# Side-chain substitutions in a minibinder against LexA repressor

A tyrosine at the very end of the LexA repressor sequence below caps a β-strand whose backbone is available for pairing. The starting design, a 74-residue minibinder, lays its fourth strand along that edge and rests neighboring hydrophobic side chains against the target.

Target: MYEIYCKLRDLKKYKDADVSKATGITKSTFTDWKNGRSTPKLDKLQKIADFLGVTVEYLTTGKKPEHRLIPEDAVPIDFLSLARLPILGSSRCGKPMFAESNIEGYEYAFVENCEDCFYLRAKGDSMIGAGINEGDLLLIRKQSDVDSGDIAIINIDEDEETLKRVIKKDKTVVLKPENPAYETKIFIGKDLNALQIQGRLMQVIKKY

Starting binder: DDEEDALRLARRAARRNDIDEERLRLIAVIVLPDDDDILQIYVYRSRDRDGQEVVIVVFLTRDGLRVMVIYLFR

Here is the predicted structure of the unmutated complex.
């Protein structure tokens, strides 16, 4: 019990004196607790737990509480599927995008079925009309095709990697930037062989 | 109080991104007391100005609060 308290206290960079002052509990209570002479009573444990942001059950047992669902009318969102996904760097000529050496870091993701997902950082401003700014994290699902209207990562001529909205019309594929300063590219017939879709944009994450 | 601080930060992130802060709803609190960096995660839901659902996540870490704003694409 006291060891659990010490971990939590130290995580928040407090001393026993800080906790004593914040809770109104006397310093002798902490001294007796540390020395094994006594344990704080429930009313004091509740004050300590509240100040440290945990339950009394956690202080006394070390058992984690289950997830707390606060709103009664909450719609379940599969954001409880917490994963940690790689952030991939830019692919250069001759290097596979998915090589381990291309991993620049990791970030949390809230996505169902995360097995084929990874992050890229947005570069440039060609997609600002879709709310995508340089430096944003892009959650991508690896897949070789997308539906018309999806935003995708596309490799052109095994060289250029780009993020665009894909519009499909009959045998035509249009790669549309979401910035009027950039040119829309149109691929017809044999020109389609130059396109390789590498994944679909699932989420844009803005960090603060 | 940590929950009040998280909501205040979520509202600030919503205002910066034209997300309806009046529709912010706390939908989950995840406690990670054995994690090396993150103590708690607060998950809020709202909508942007176009009506698209947006999720704001506040991480309570050893070094302070961090925020993610997540836009969901089909």
């Amino acid at each position: 019990m006291y060891e659990i308290y010490c971990k939590l206290r130290d995580l928040k960079k407090y001393k026993d004196a800080d906790v004593s002052k914040a809770t109104g509990i006397t310093k002798s209570t902490f001294t007796d607790w540390k020395n094994g002479r006594s344990t704080p009573k429930l009313d004091k444990l509740q004050k300590i737990a509240d100040f440290l942001g945990v339950t009394v059950e956690y202080l006394t047992t070390g058992k984690k509480p289950e997830h707390r669902l606060i709103p009664e009318d909450a719609v379940p969102i599969d954001f409880l599927s917490l994963a940690r996904l790689p952030i991939l760097g830019s692919s250069r000529c001759g290097k596979p995008m998915f090589a381990e050496s291309n991993i620049e870091g990791y970030e949390y993701a809230f996505v169902e079925n995360c097995e084929d997902c990874f992050y890229l950082r947005a570069k440039g401003d060609s997609m600002i009309g879709a709310g995508i700014n340089e430096g944003d994290l892009l959650l991508i699902r690896k897949q070789s095709d997308v539906d018309s209207g999806d935003i995708a990562i596309i490799n052109i001529d095994e060289d250029e990697e780009t993020l665009k909205r894909v519009i499909k019309k009959d045998k035509t594929v249009v790669l549309k930037p979401e910035n009027p300063a950039y040119e829309t590219k149109i691929f017809i017939g044999k020109d389609l062989n130059a396109l390789q879709i590498q994944g679909r944009l699932m989420q844009v994450i803005k960090k603060y | 109080d940590d929950e009040e601080d998280a909501l205040r930060l979520a509202r600030r992130a919503a205002r910066r991104n034209d997300i309806d802060e009046e529709r912010l709803r706390l939908i989950a609190v995840i406690v990670l007391p054995d994690d090396d960096d993150i103590l708690q995660i607060y998950v809020y839901r709202s909508r942007d100005r176009d009506g698209q659902e947006v999720v704001i996540v506040v991480f309570l870490t050893r070094d302070g609060l961090r925020v993610m704003v997540i836009y969901l694409f089909r």

Every structure and binding outcome here is computed, and none is measured. Each variant is built on the best design so far, called the current lead, and all substitutions are in the binder.

## Val67→Ile

The binder bearing Val67→Ile is predicted to stick to the target about as well as the starting design. This fourth-strand residue keeps its backbone hydrogen bond to target Tyr208, and the longer side chain now also leans on that tyrosine. The added contact brings no clear benefit, so valine stays.

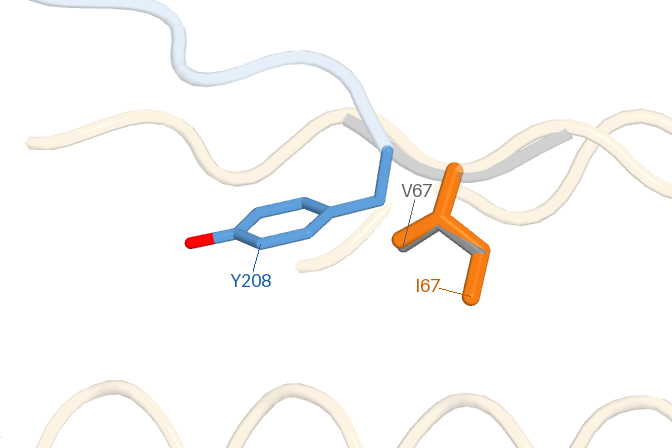
Val67→Ile beside target Tyr208, with the old side chain in gray, the new one in orange and the target in blue. Throughout, dashed lines are the polar contacts of just the one model drawn; only those that persist from model to model count as bonds in the text.

## Asp36→Pro/Val55→Leu/Arg62→Leu

With Asp36→Pro/Val55→Leu/Arg62→Leu, predicted binding improves greatly. Neither original loop residue, Asp36 or Arg62, has a steady partner. Now Pro36 meets target Gly62 and hydrogen-bonds through its backbone to target Tyr58, while Leu62 settles against the target's helical Lys7 and Leu8. In the third strand, position 55 trades target Phe79 for glancing contacts.

Replacing idle charges with nonpolar surface plausibly helps, though the individual contributions are not separated here. This variant becomes the current lead.

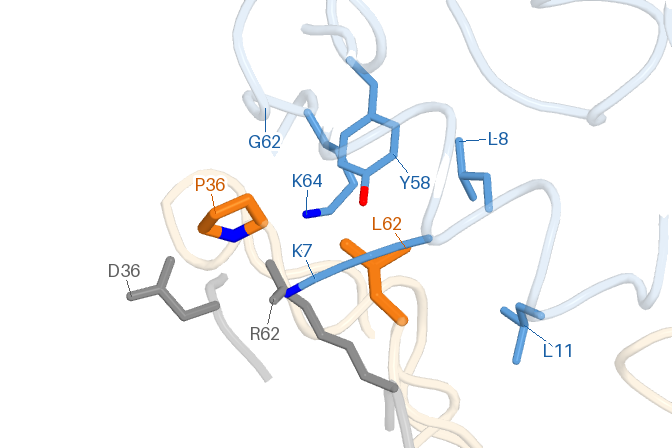
Arg62→Leu and Asp36→Pro with target Lys7, Leu8, Tyr58 and Gly62.

## Ile27→Val

Swapped into the current lead, Ile27→Val does not appreciably alter modelled binding. The smaller first-strand residue still reaches target Ile77 and adds target Val75, while binder Asp2 loses its salt bridge to target Lys12. Either branched side chain seems to suit this hydrophobic loop, and the lead keeps isoleucine.

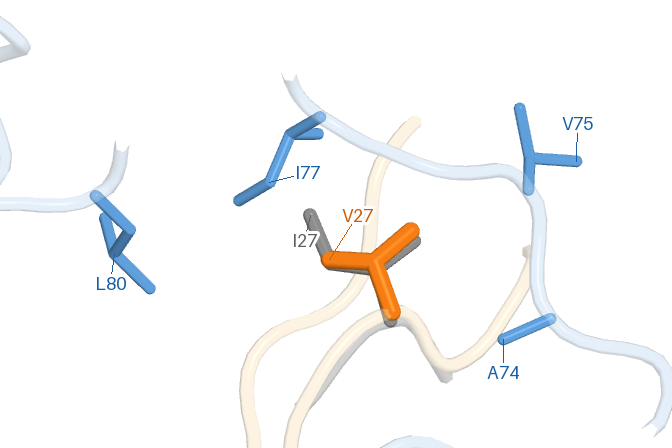
Ile27→Val among target Ala74, Val75, Ile77 and Leu80.

## Ile30→Leu/Arg74→Trp

Computed against the current lead, Ile30→Leu/Arg74→Trp comes out flat for binding. The terminal tryptophan retains a backbone hydrogen bond to target Arg200 and spreads over a patch including target Ala130, Ile132, Leu201 and Val204. First-strand position 30 stays on target Arg68 and exchanges target Leu82 for Phe110, which binder Ile41 and Phe59 both release. Gains and losses may cancel, and neither substitution is kept.

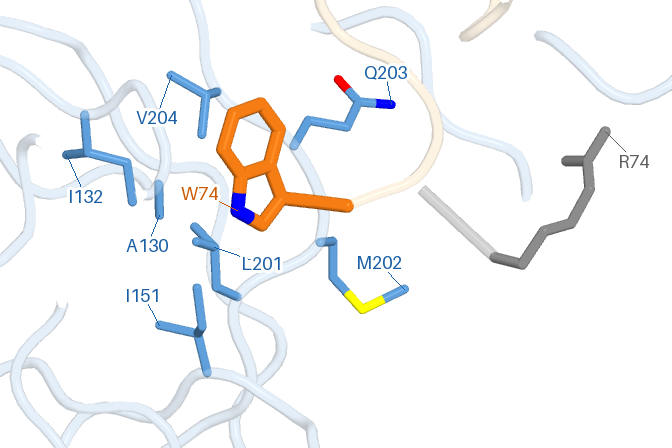
Arg74→Trp with target Ala130, Ile132, Leu201 and Val204.

## Pro36→Arg/Leu55→Ser

Pro36→Arg/Leu55→Ser seems to hurt predicted binding badly. Arg36 gives up proline's contacts with target Tyr58 and Gly62 and only grazes target Leu11, while the small, polar Ser55 finds no lasting partner. The binder shifts, and its first strand loses backbone bonds to target His67 and Leu69. A loop no longer stiffened by proline could be responsible, but so could the serine.

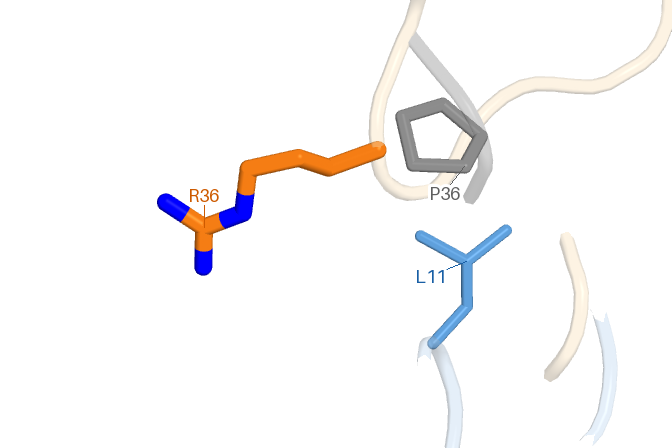
Pro36→Arg near target Leu11.

## Ile27→Leu/Val69→Tyr

The binder bearing Ile27→Leu/Val69→Tyr is expected to hold the target far less well than the current lead. Beforehand, Ile27 touches target Ile77, and fourth-strand Val69 pairs with target Lys206 while lying against target Tyr208. The variant cannot be placed reliably, so there are no new contacts to read. Tyrosine may be too bulky for the paired strand, but that is a guess.

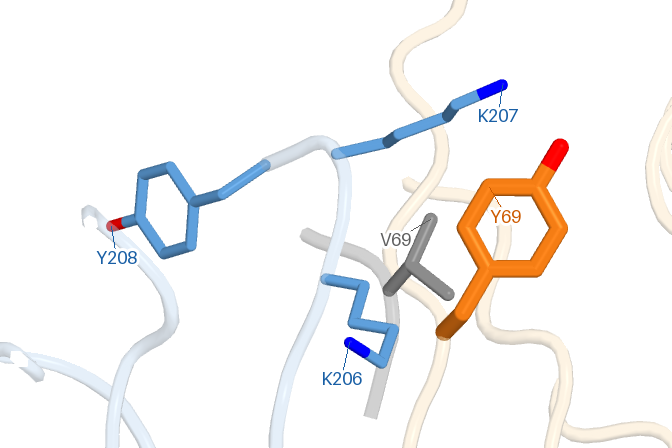
Val69→Tyr with target Lys206, Lys207 and Tyr208.

## Val29→Ile/Leu62→Arg

With Val29→Ile/Leu62→Arg, modelled binding suffers. The backbone bond from first-strand position 29 moves from target Leu69 to Arg68, and binder Ile30 and Val31 lose packing contacts. Arg62 offers nothing steady in place of leucine's hold on target Lys7 and Leu8. Either disturbance could explain the decline.

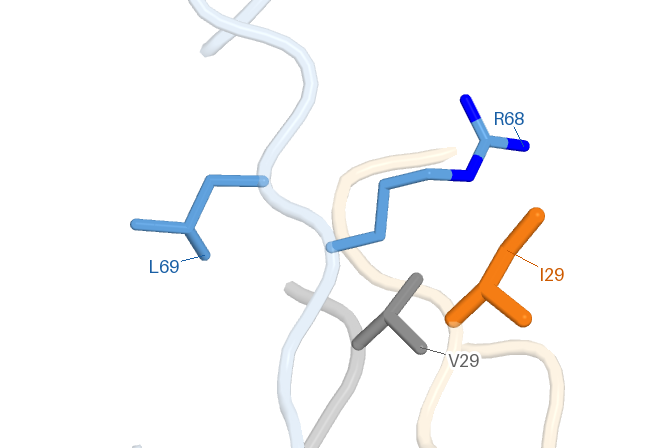
Val29→Ile alongside target Arg68 and Leu69.

## Asn17→Met/Leu60→Phe/Leu62→Asp

Introduced into the current lead, Asn17→Met/Leu60→Phe/Leu62→Asp impairs predicted binding. In the binder's helix, methionine cannot reproduce asparagine's hydrogen bond to target Tyr208 and lies against target Lys206 instead. Third-strand Phe60 loses leucine's faint contact with target Leu11, and Asp62 leaves target Lys7 and Leu8. Other binder residues close in on target Tyr208, apparently without making up the difference.

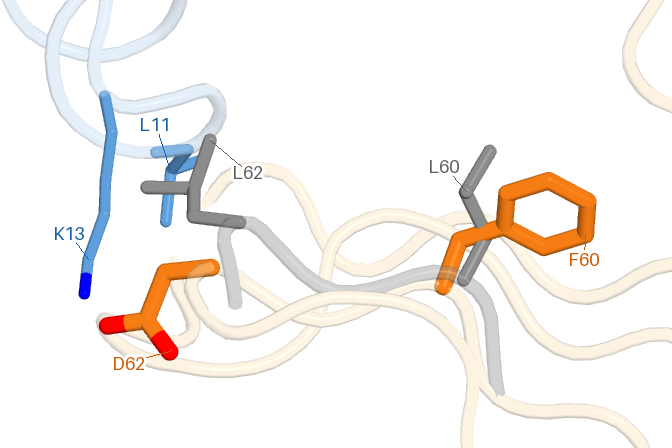
Leu62→Asp and Leu60→Phe with target Leu11 and Lys13.

## Ile27→Val/Leu62→Arg

Computed against the current lead, Ile27→Val/Leu62→Arg is strongly negative for binding. Position 27 slides from target Ile77 to Ala74, Arg62 again lacks a stable partner, and binder Val29 unpairs from target Leu69. Because Ile27→Val alone is neutral, the likely cause in this background is losing Leu62 from the target helix, although the two changes may interact.

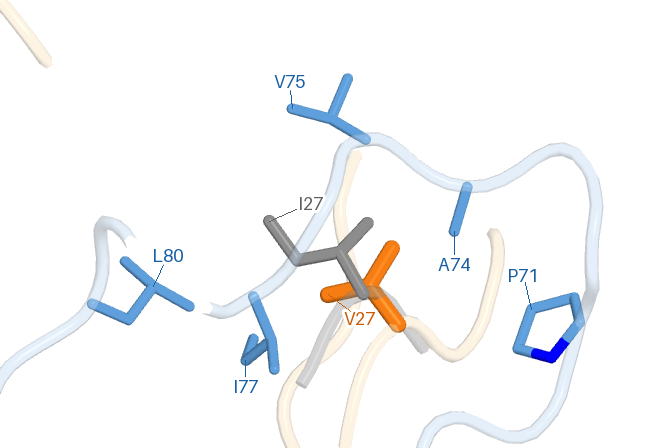
Ile27→Val with target Pro71, Ala74, Val75 and Ile77.

## Val67→Trp/Ile70→Val

Val67→Trp/Ile70→Val appears to damage computed binding severely. Both sit in the fourth strand, where Val67 pairs with target Tyr208 and binder Ile70 nestles among target Phe110, Gln203 and Ile205. No trustworthy bound arrangement emerges for the variant. Added bulk at one position and lost bulk at the other might each unsettle the strand.

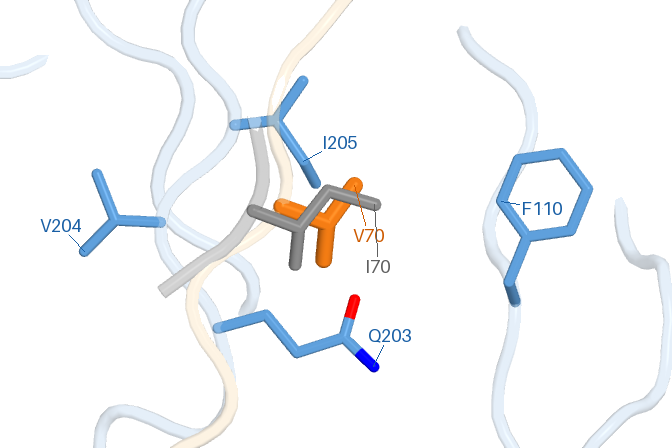
Ile70→Val with target Phe110, Gln203, Val204 and Ile205.

## Val57→Pro/Leu62→Arg

The binder carrying Val57→Pro/Leu62→Arg is predicted to stick far worse than the current lead. Pro57 touches target Phe110 just as valine does, but Arg62 lets go of the target helix, the binder moves, and its Val29 loses the bond to target Leu69. Proline lacks a backbone NH and may distort the third strand, though the arginine could account for much of the drop.

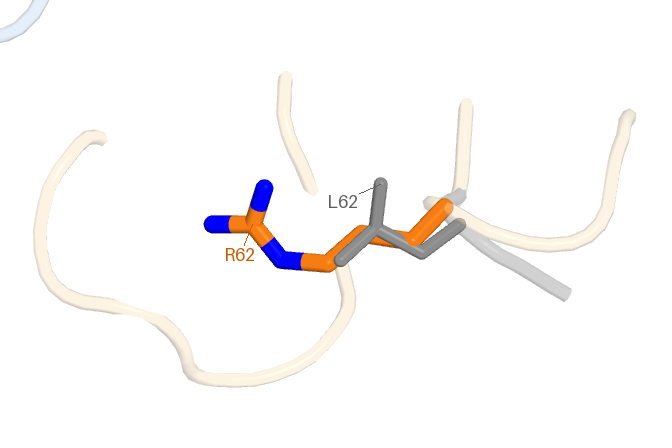
Leu62→Arg, with no target residue near enough to be drawn.

## Val31→Pro

With Val31→Pro, predicted binding improves. Valine at this end of the first strand contacts target Lys64 and pairs with target His67, whereas proline holds nothing steadily. Nearby backbone bonds also disappear, while binder Val67 and Met68 gain contacts with target Tyr208 and Lys207, respectively.

The contacts do not readily explain the gain, though proline may restrain the following loop. This variant becomes the current lead.

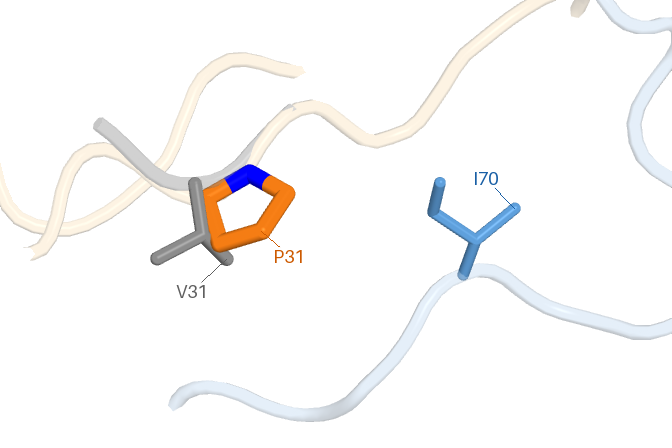
Val31→Pro near target Ile70.

## Asp1→His/Arg25→Trp/Asp37→Trp

Placed in the current lead, Asp1→His/Arg25→Trp/Asp37→Trp weakens modelled binding. Position 1 stays unengaged, first-strand Trp25 loses arginine's light touch on target Val75, and the previously idle loop position 37 only brushes target Lys64. Neither tryptophan finds a pocket, but these small contact changes leave the decline largely unexplained.

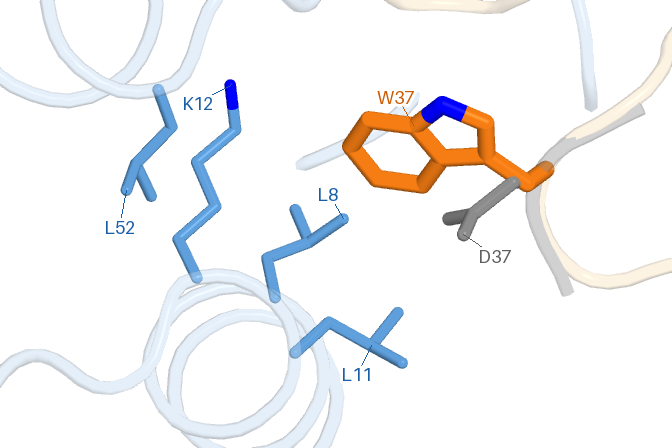
Asp37→Trp with target Leu8, Leu11, Lys12 and Leu52.

## Leu32→Glu/Met68→Leu

Computed against the current lead, Leu32→Glu/Met68→Leu is negative for binding. Loop residue Glu32 keeps target Tyr108 and adds a backbone hydrogen bond to target Lys64, but abandons target Leu82. Fourth-strand Leu68 retains target Ile205 and Lys207 without matching methionine's reach to target Glu107 and Phe110. Both substitutions shed packing, which may outweigh the new polar contacts.

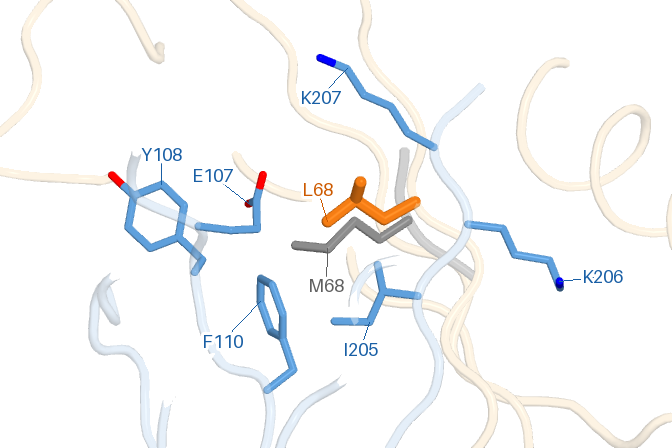
Met68→Leu amid target Glu107, Phe110, Ile205 and Lys207.

## Leu62→Arg/Leu72→Ile

Leu62→Arg/Leu72→Ile seems to help predicted binding. The binder repositions, and position 62 leaves target Leu8 to lie along target Lys12 and Tyr14, hydrogen-bonding to the lysine's backbone. Fourth-strand Ile72 only skims target Met202 and Gln203, where leucine rests firmly on the latter. Binder Ile27 and Val29 gain backbone bonds to target Ile70 and Arg68.

Arginine's long stem and polar tip have partners here that they lack in earlier variants, perhaps because Pro31, Ile72 or both permit a different seating. Both substitutions enter the current lead.

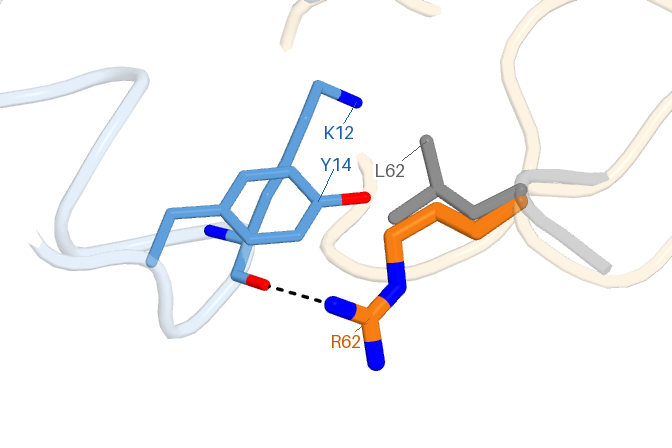
Leu62→Arg beside target Lys12 and Tyr14.

## Pro36→Leu/Phe59→Asn/Phe73→Trp

The binder bearing Pro36→Leu/Phe59→Asn/Phe73→Trp is expected to stick less well than the current lead. Position 36 loses target Leu11, and polar Asn59 in the third strand loses the aromatic contact with target Phe110. Trp73 occupies the same pocket as phenylalanine, around target Ile151, Leu201 and Val204. That casts more suspicion on the first two substitutions, without isolating either.

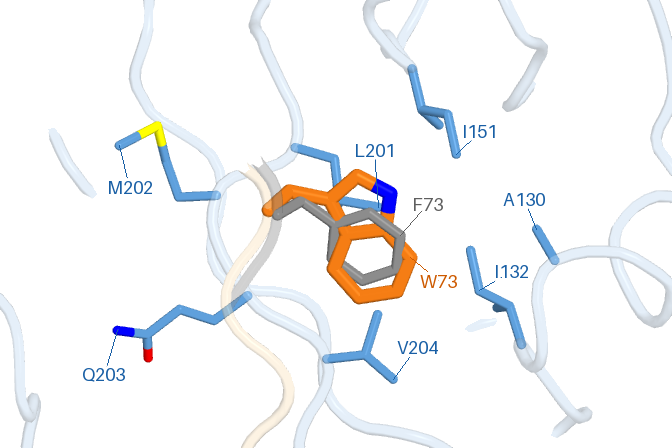
Phe73→Trp with target Ile151, Leu201, Met202, Gln203 and Val204.

## Ile70→Val

Swapped into the current lead, Ile70→Val impairs predicted binding. Valine still meets target Gln203 and Ile205 but falls short of target Phe110. The binder shifts, losing first-strand backbone bonds and the salt bridge from its Arg25 to target Asp73. Isoleucine's extra carbon probably helps seat the sheet by bridging the target's terminal strand and Phe110.

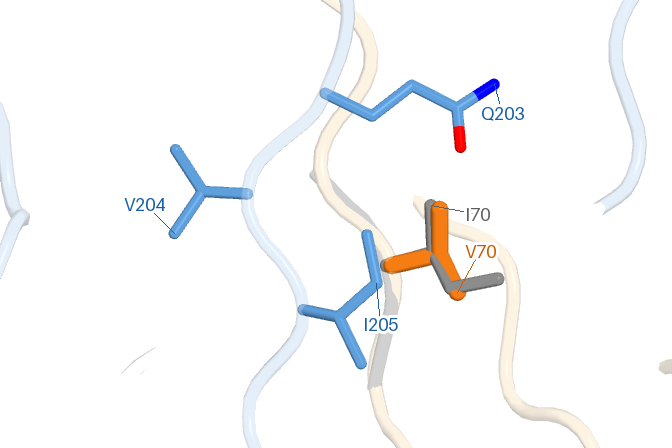
Ile70→Val against target Gln203, Val204 and Ile205.

## The resulting design and its interface

The best design overall comes from the Leu62→Arg/Leu72→Ile variant and is predicted to bind far better than the start. It carries Val31→Pro/Asp36→Pro/Val55→Leu/Leu72→Ile, with position 62 back at its original arginine.

Final binder: DDEEDALRLARRAARRNDIDEERLRLIAVIPLPDDPDILQIYVYRSRDRDGQEVLIVVFLTRDGLRVMVIYIFR

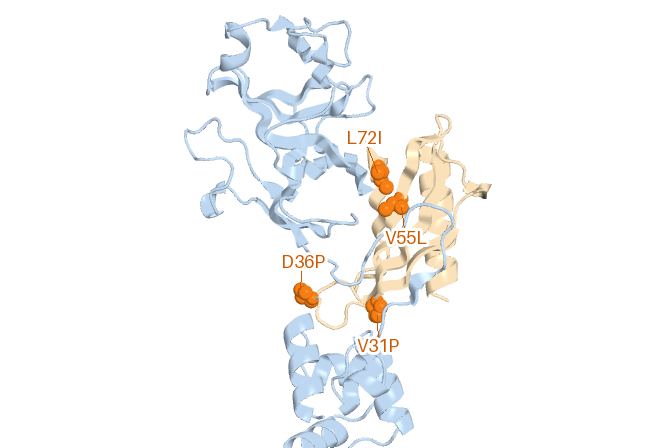
The whole final complex, with the target in pale blue, the binder in pale orange and side chains that differ from the start as orange spheres.

The predictions favor a binder whose Val67, Val69, Tyr71 and Phe73 pair backbone to backbone with target Tyr208, Lys206, Val204 and Met202. Compact branched side chains suit positions 67 and 69, an aromatic ring fills the pocket at 73, and binder Asn17 supplies a hydrogen bond to target Tyr208. They also favor hydrophobic cover for target Phe110, including binder Val57, Phe59 and especially Ile70, where valine alone is costly.

Away from that strand, the modelled preference is for prolines at binder positions 31 and 36. Position 62 depends on context: leucine suits the seating against target Leu8, and arginine the one that reaches target Lys12 and Tyr14.

The predictions argue against shortening binder Ile70. With less certainty, since these changes come in combinations, they also disfavor large aromatics at 67 or 69, proline at 57, and polar replacements at 32, 55 or 59. Extra bulk at the margins brings no expected gain, so the favored binder keeps its strands paired and its hydrophobic side chains within reach of target Phe110.